Mutating a minibinder against 3,4-dihydroxy-2-butanone 4-phosphate synthase

The target was 3,4-dihydroxy-2-butanone 4-phosphate synthase from Wigglesworthia glossinidia brevipalpis: MNKKLLSEFGDPVQRVKNALQSLKRGNGILVLDDENRENEGDMIFAAENMTVNQMALAIRFGSGIVCICLTKEKCKILNLPMMVKKNNSKYKTAFTVSIESAYGITTGVSAYDRIITIKTAIKDNAKPDDLNRPGHVFPLQAHPGGILSRAGHTEAAVDLTKLAGLKPAGVICEVMNDDGSMARMPEIINFSKKYNMPVLIIKDIIEYYNFIN

The starting design was a minibinder of 68 residues: MTPYQILRGGNVKSLRRALEFMEETYKKDDRFPNIRMFEYLKNLLQAYENGDLTDKDLKDILYVKAQK

Here is the predicted structure of the unmutated complex.
């Protein structure tokens, strides 16, 4: 069923190419992971070109966790330690301490303020003191080996922004239905059509790496 | 009732109750609990119990979650 629904978006390589083009143009994408993993679809935006309107969309239709996916190197530069020493969670999602811009915001909660926090975190000369801890943006540290080493949305966001020629930082938020359930493939496809965001799955990115190598 | 409503208490007791609620709900219907939220809240509880967060830090963080 899901393969038939995905086929209208092209084969795996074409779906990745469409996603890279969308990110380059400053638009968002929708990425679903494996049915045997989280089985969730995320909105993903390139951190460097995400707009306030796109953040408002993510807040409105997301689950309430807006994460910025960062490289290990960027987390070191910003002095963002892991939230816990021993991560016992099922998928070992690598949350750091949460962040807030130290400047230019009020509460840190609005779409405008979260965009300022994101832009502060990713600027080339960002320093640890540019950010307060805790905050309302939730960094995730991507595995250094990328999606080939860990097939998660965190790694997808960093890998896809890098492949698009952008700063290796993506903003992700799960799509949630109006009834509070998490959106699956059928709802994600409808969301894709309504907001003009291409759809792909994590496995497509792995296939794409095989194609370009 | 939703985990967001439980989190309105803004304290460690509310956080523990929300985690219990999400775990119970997941056993019944795996479409409702947000797995990323569940993992985040488990890490948050651990950080609090390790002394890395104050009660005020916890309240401020849970305020944002209660808004959803």
């Amino acid at each position: 069923m899901n393969k038939k629904l995905l086929s209208e978006f092209g084969d795996p390589v074409q779906r990745v190419k469409n996603a890279l083009q969308s990110l380059k143009r400053g638009n968002g994408i929708l990425v679903l992971d494996d049915e045997n993993r989280e089985n969730e679809g995320d909105m993903i935006f390139a951190a460097e070109n995400m707009t306030v309107n796109q953040m408002a969309l993510a807040i409105r239709f997301g689950s309430g966790i807006v994460c910025i996916c960062l490289t290990k190197e960027k987390c070191k530069i910003l002095n963002l330690p892991m939230m816990v020493k021993k991560n016992n969670s099922k998928y070992k999602t690598a949350f750091t301490v949460s962040i807030e811009s130290a400047y230019g915001i009020t509460t840190g909660v609005s779409a405008y303020d979260r965009i300022i926090t994101i832009k502060t975190a990713i600027k080339d000369n960002a320093k640890p003191d540019d950010l307060n801890r805790p905050g309302h943006v939730f960094p995730l540290q991507a595995h250094p080996g990328g999606i080939l080493s860990r097939a998660g949305h965190t790694e997808a966001a960093v890998d896809l922004t890098k492949l698009a020629g952008l700063k290796p930082a993506g903003v992700i938020c799960e799509v949630m239905n109006d009834d509070g359930s998490m959106a699956r493939m059928p709802e994600i496809i409808n969301f894709s059509k309504k907001y003009n965001m291409p759809v792909l799955i994590i496995k497509d990115i792995i296939e794409y790496y095989n194609f370009i190598n | 009732m939703t985990p967001y409503q439980i989190l309105r208490g803004g304290n460690v007791k509310s956080l523990r109750r929300a985690l219990e609620f999400m775990e119970e709900t997941y056993k019944k219907d795996d479409r409702f609990p947000n797995i990323r939220m569940f993992e985040y809240l488990k890490n948050l509880l651990q950080a609090y119990e390790n002394g890395d967060l104050t009660d005020k830090d916890l309240k401020d963080i849970l305020y944002v979650k209660a808004q959803k």

The site consisted mostly of loops around a few strands. In its acidic region, target E38, D42 and E174 formed salt bridges with binder R36. In its hydrophobic patch, target I65, M83, F95 and F138 met binder Y40. Both binder residues sat on helix 3. The loop leading into that helix ran along target G180 to R184, while binder helix 4 lay against target P134 and H136.

All structures here were computed, and every statement about binding rests on a predicted score for the interface, with nothing measured. Each mutant was made from the best design so far, called the current lead, and compared with it.

The first mutant, D60K/Y63E, was predicted to bind better than the start and became the current lead. On binder helix 4, D60 had only grazed target H136. Lysine formed a salt bridge with target E100, hydrogen-bonded to the backbone of target P134 and rested against H136. Binder Y63 had lacked a steady partner, whereas glutamate lay against target V109 and H136. A positive charge near target E100 plausibly helped, although neither mutation was tested alone.

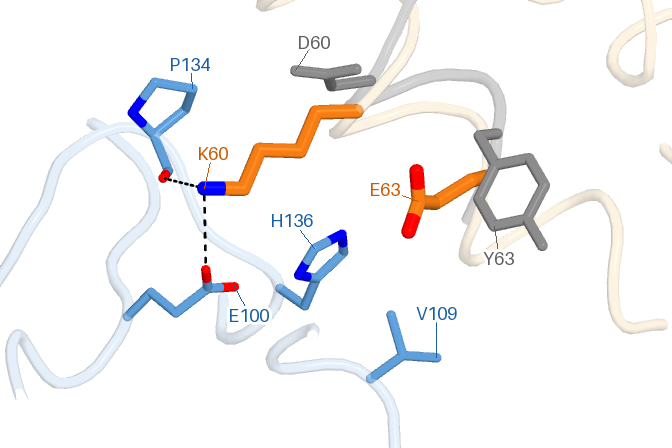
D60K/Y63E, with old side chains in gray, new ones in orange, and target E100, V109, P134 and H136 in blue. Here and below, any dashes link polar atoms that lie close in one sampled model; the text goes by what most predictions agree on, which may be fewer bonds.

With M37H/N43T, predicted binding was essentially unchanged, and the current lead stayed. In binder helix 3, M37 had packed against target I65, while histidine only brushed I65 and E174. Threonine at binder position 43 kept the asparagine's contacts with target M83 and V84, suggesting that another small polar residue could fill that spot.

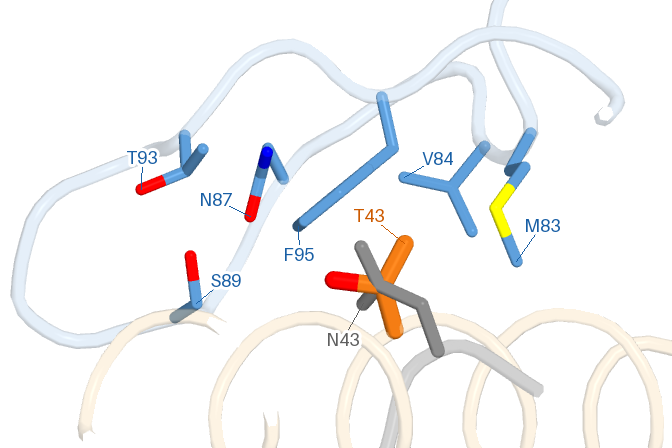
N43T beside target M83, V84, N87, S89, T93 and F95.

Y4L/D57L came out behind in the prediction and was dropped. Binder Y4, on helix 1, had rested on target M176, and binder D57, on helix 4, on target P134. Neither leucine found a steady partner, so the added aliphatic surface apparently did nothing to replace the lost packing.

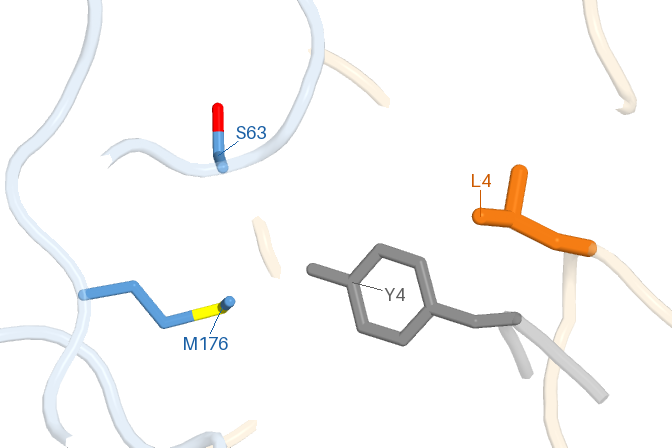
Y4L with target S63 and M176.

I35V/K42Q improved the modelled interface, and both mutations were carried forward. Binder V35 did what isoleucine had done, packing against target E38 and Y91 and hydrogen-bonding through its backbone to target E40. Further along helix 3, K42 had made no lasting contact, and glutamine only skimmed target S89. These small differences did not explain the gain.

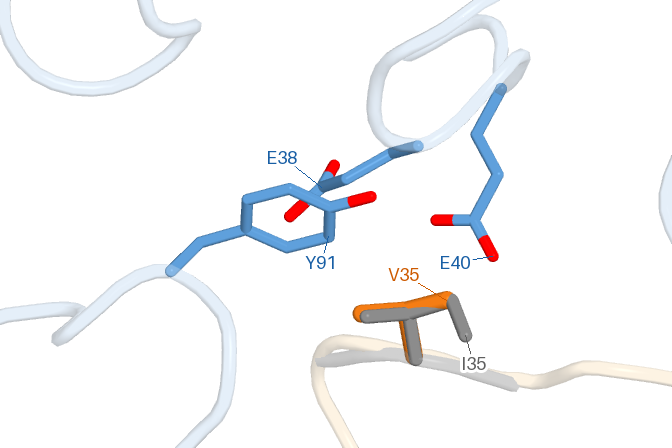
I35V next to target E38, E40 and Y91.

F32N/A47I was predicted to bind far worse and was discarded. Binder F32 had covered the target loop at G180 and S181, and binder A47 had sat just within reach of target M83 and V84. The mutant could not be placed reliably on the target. Losing the aromatic ring or crowding helix 3 might have been responsible, but there were no trustworthy new contacts to tell.

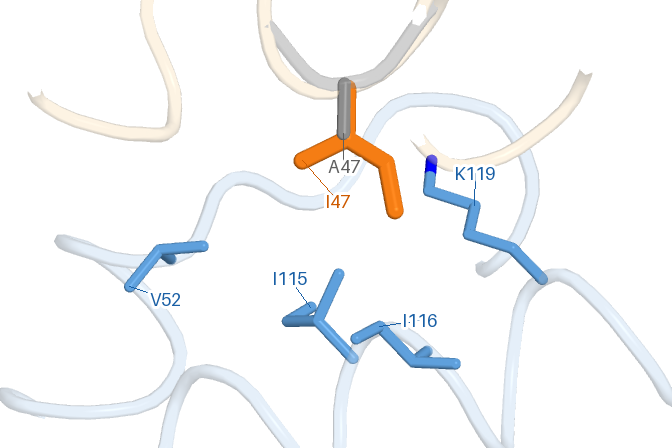
A47I, with the old binder laid onto the new pose and target V52, I115, I116 and K119 drawn.

For L44Y/V64E, predicted binding was sharply reduced, leaving the current lead in place. Binder L44 had lightly touched target M83, and binder V64 had packed against target H136. Again the mutant's placement was too uncertain to interpret. A bulkier ring on helix 3 and a charge at a hydrophobic contact on helix 4 were both possible causes.

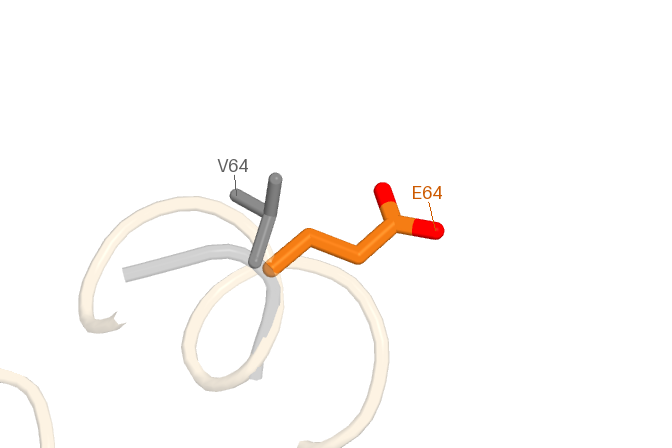
V64E, with the old binder laid onto the new pose and no target residue near enough to draw.

V35P/N43Y was probably inferior by the score and was not kept. Tyrosine at binder position 43 retained target M83 and V84, reached F95, and hydrogen-bonded to target N87, S89 and the backbone of T93. Proline, however, gave up the backbone hydrogen bond from binder position 35 to target E40. Binder E39 and Q46 also lost hydrogen bonds to the loop that the tyrosine now touched.

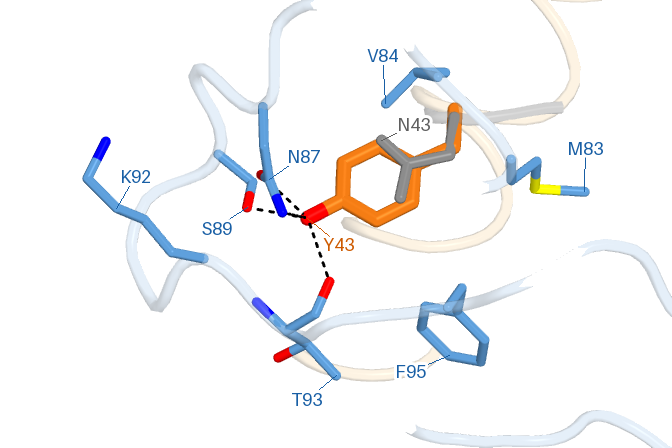
N43Y among target M83, V84, N87, S89, K92, T93 and F95.

V35P on its own was predicted to bind worse than the current lead. Proline still packed against target E38 and Y91 and touched E40, but the backbone hydrogen bond to E40 was again missing. Proline has no amide hydrogen to donate, which was the likely reason it suited this position poorly. Valine stayed.

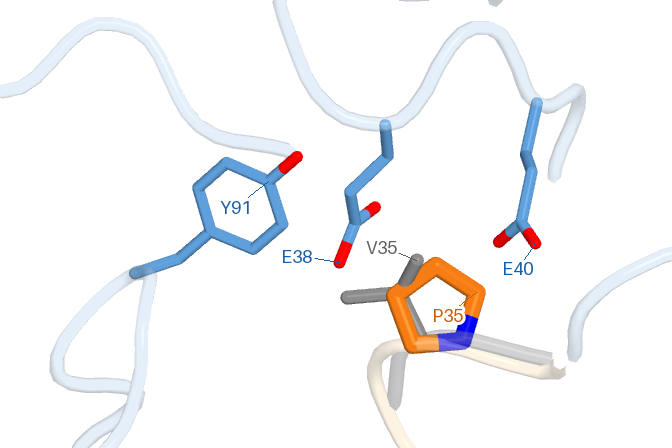
V35P with target E38, E40 and Y91.

N34S/Y40L came out ahead in the prediction and became the current lead. In the binder loop, serine kept the asparagine's contact with target M182 and restored a hydrogen bond to target E174 that the starting design had made. Binder Y40 had been lying against target M83, F95 and F138, and leucine settled on I65, F95 and F138. A short hydrogen-bond donor plausibly suited the acidic region, and leucine the hydrophobic patch, but their contributions could not be separated.

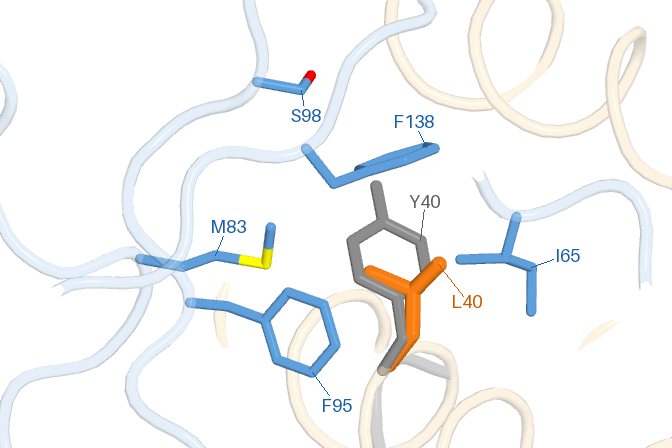
Y40L beside target I65, M83, F95, S98 and F138.

With N43M/D57V, the modelled interface deteriorated greatly, and neither mutation was retained. Binder N43 had by now acquired a hydrogen bond to target N87. Methionine lost it while adding contact with target F95. Binder V57 still touched target P134, as aspartate had, but binder K60 lost its hydrogen bond to that residue's backbone. These polar losses may have contributed, though they hardly accounted for so large a drop.

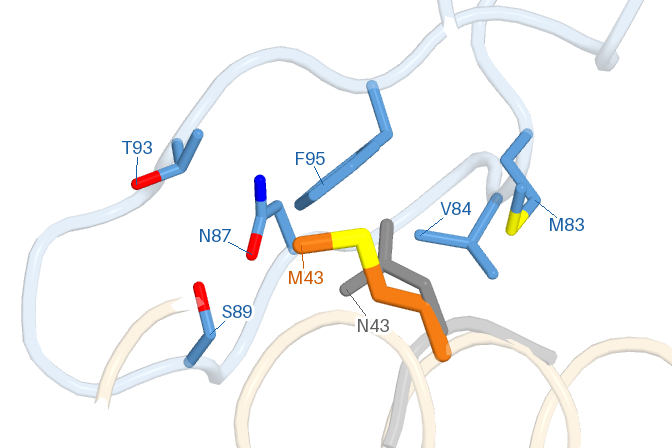
N43M with target M83, V84, N87, S89, T93 and F95.

F32Y/N43H finished about level in the prediction, so the current lead stood. Binder Y32 preserved the ring's packing against target G180 and S181 and added a hydrogen bond to the backbone of target D179. Binder H43 kept the bond to target N87 and also reached target F95 and the backbone of T93. Elsewhere, binder R36 lost its hydrogen bond to target H153, which may have offset the additions.

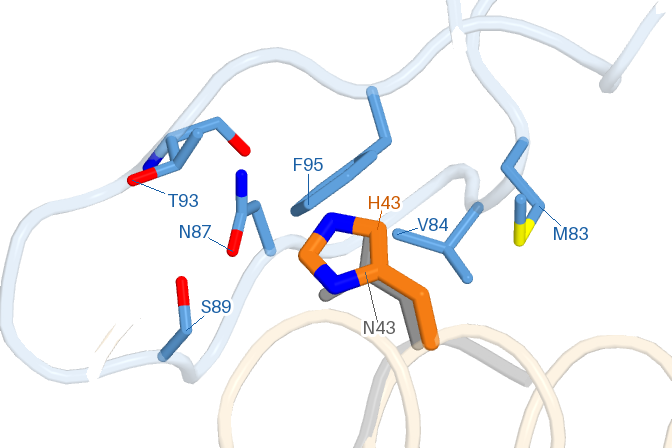
N43H near target M83, V84, N87, S89, T93 and F95.

V35I/K65F was superior by the score, and both mutations were kept. Binder position 35 returned to its starting isoleucine with much the same contacts, including the backbone bond to target E40. On binder helix 4, K65 no longer had a steady partner, whereas phenylalanine packed against target I65. That hydrophobic contact was a plausible source of the gain, although K65F was never tested alone.

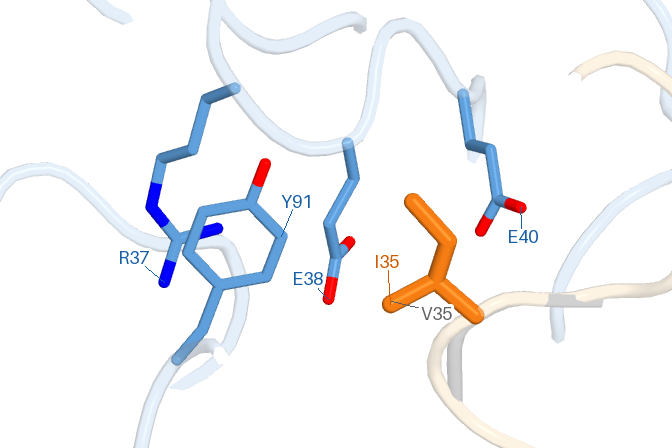
V35I beside target R37, E38, E40 and Y91.

N43W/Q46M reduced predicted binding and was set aside. Tryptophan kept the asparagine's contacts and spread onto target M82, T93, A94 and F95. Methionine stayed against target V84 but lacked the glutamine's hydrogen bond to the backbone of target K86. Binder E39 also lost contacts along target K90 to K92, so the large ring may have gained its packing at a neighbour's expense.

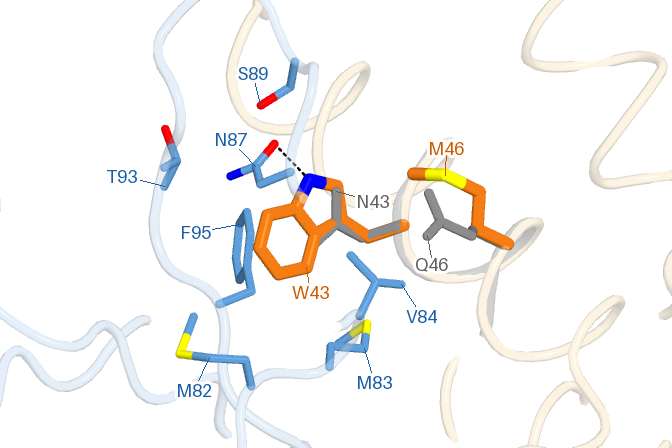
N43W/Q46M with target M82, M83, V84, N87, S89, T93 and F95.

P33V was predicted to bind slightly better and became the current lead. In the binder loop, proline had made only glancing contact with target M182, and valine just brushed target E40 and M182. Elsewhere, binder Y26 gained a hydrogen bond to target K90, while binder D30 lost one to target R184. The contacts gave no clear reason for the small gain.

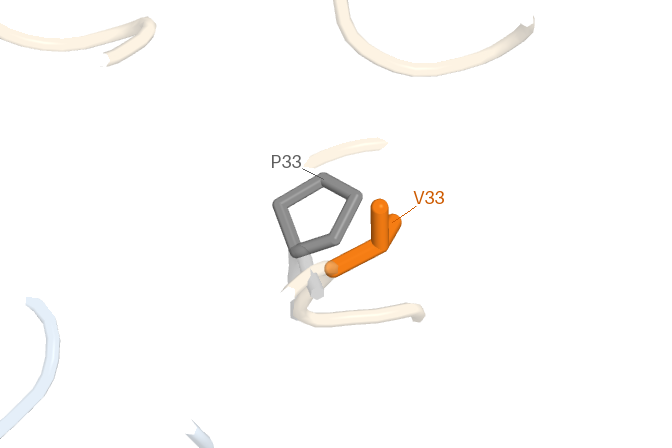
P33V, with no target residue close enough to be shown.

N43F/I61Y came out behind in the prediction and was not adopted. Binder F43 added packing against target N87, S89 and F95 but could not keep the hydrogen bond to N87. Binder Y61 held the isoleucine's contacts with target P134 and F138 and extended to target M83 and S98. Neighbouring binder residues Q46 and K60 lost hydrogen bonds, suggesting that the extra bulk disturbed the existing fit.

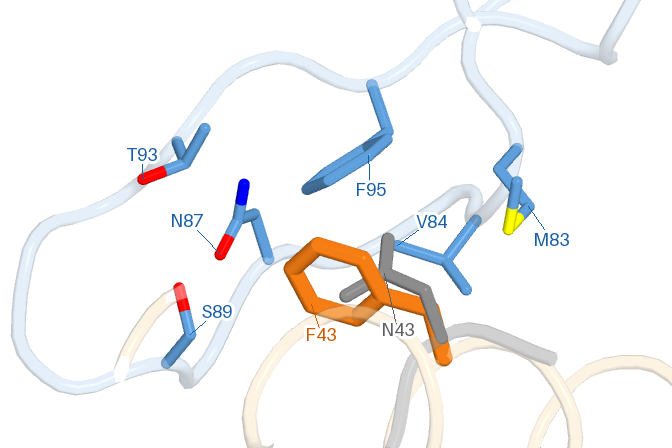
N43F among target M83, V84, N87, S89, T93 and F95.

The best design overall was the P33V mutant, which differed from the start by P33V/N34S/Y40L/K42Q/D60K/Y63E/K65F. It was predicted to bind far better than the start, and its interface was modelled with confidence.

Its sequence was: MTPYQILRGGNVKSLRRALEFMEETYKKDDRFVSIRMFELLQNLLQAYENGDLTDKDLKKILEVFAQK

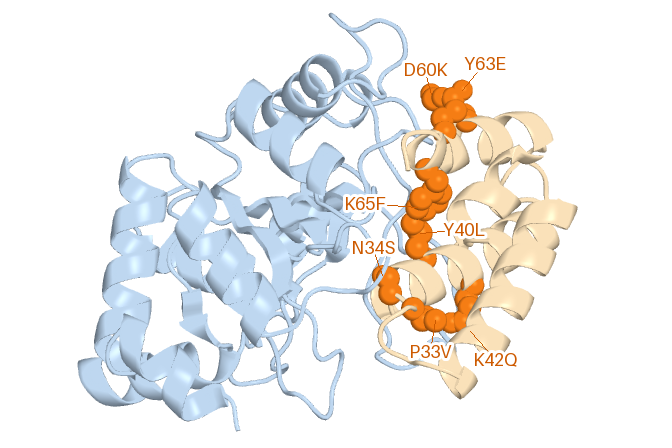
The final complex, with the target in pale blue, the binder in pale orange and the side chains that differ from the start as orange spheres.

For this target, the predictions favored a binder anchored by helix 3. Binder R36 supplied a positive charge for target E38 and D42, and binder E39 hydrogen-bonded along target S89 to T93, although neither was varied. Binder position 35 suited isoleucine or valine, with a backbone amide free to bond to target E40. Hydrophobic side chains at binder M37, L40, I61, V64 and F65 covered the patch around target I65 and F138. Around this core, the favored designs had an aromatic ring at binder position 32, a small donor at 34 facing target E174, and a lysine at 60 facing target E100.

The predictions went against proline at binder position 35, and against pairs of mutations that removed the ring at 4 or 32, put a charge at 64, or made 57 hydrophobic. At binder position 43 they favored keeping a modest polar residue beside target N87. Mutants carrying threonine or histidine held level, while those with methionine, phenylalanine, tryptophan and probably tyrosine fell behind. Each of those carried a second mutation, so position 43 could not take all the blame, but touching more of the target there never came with better predicted binding.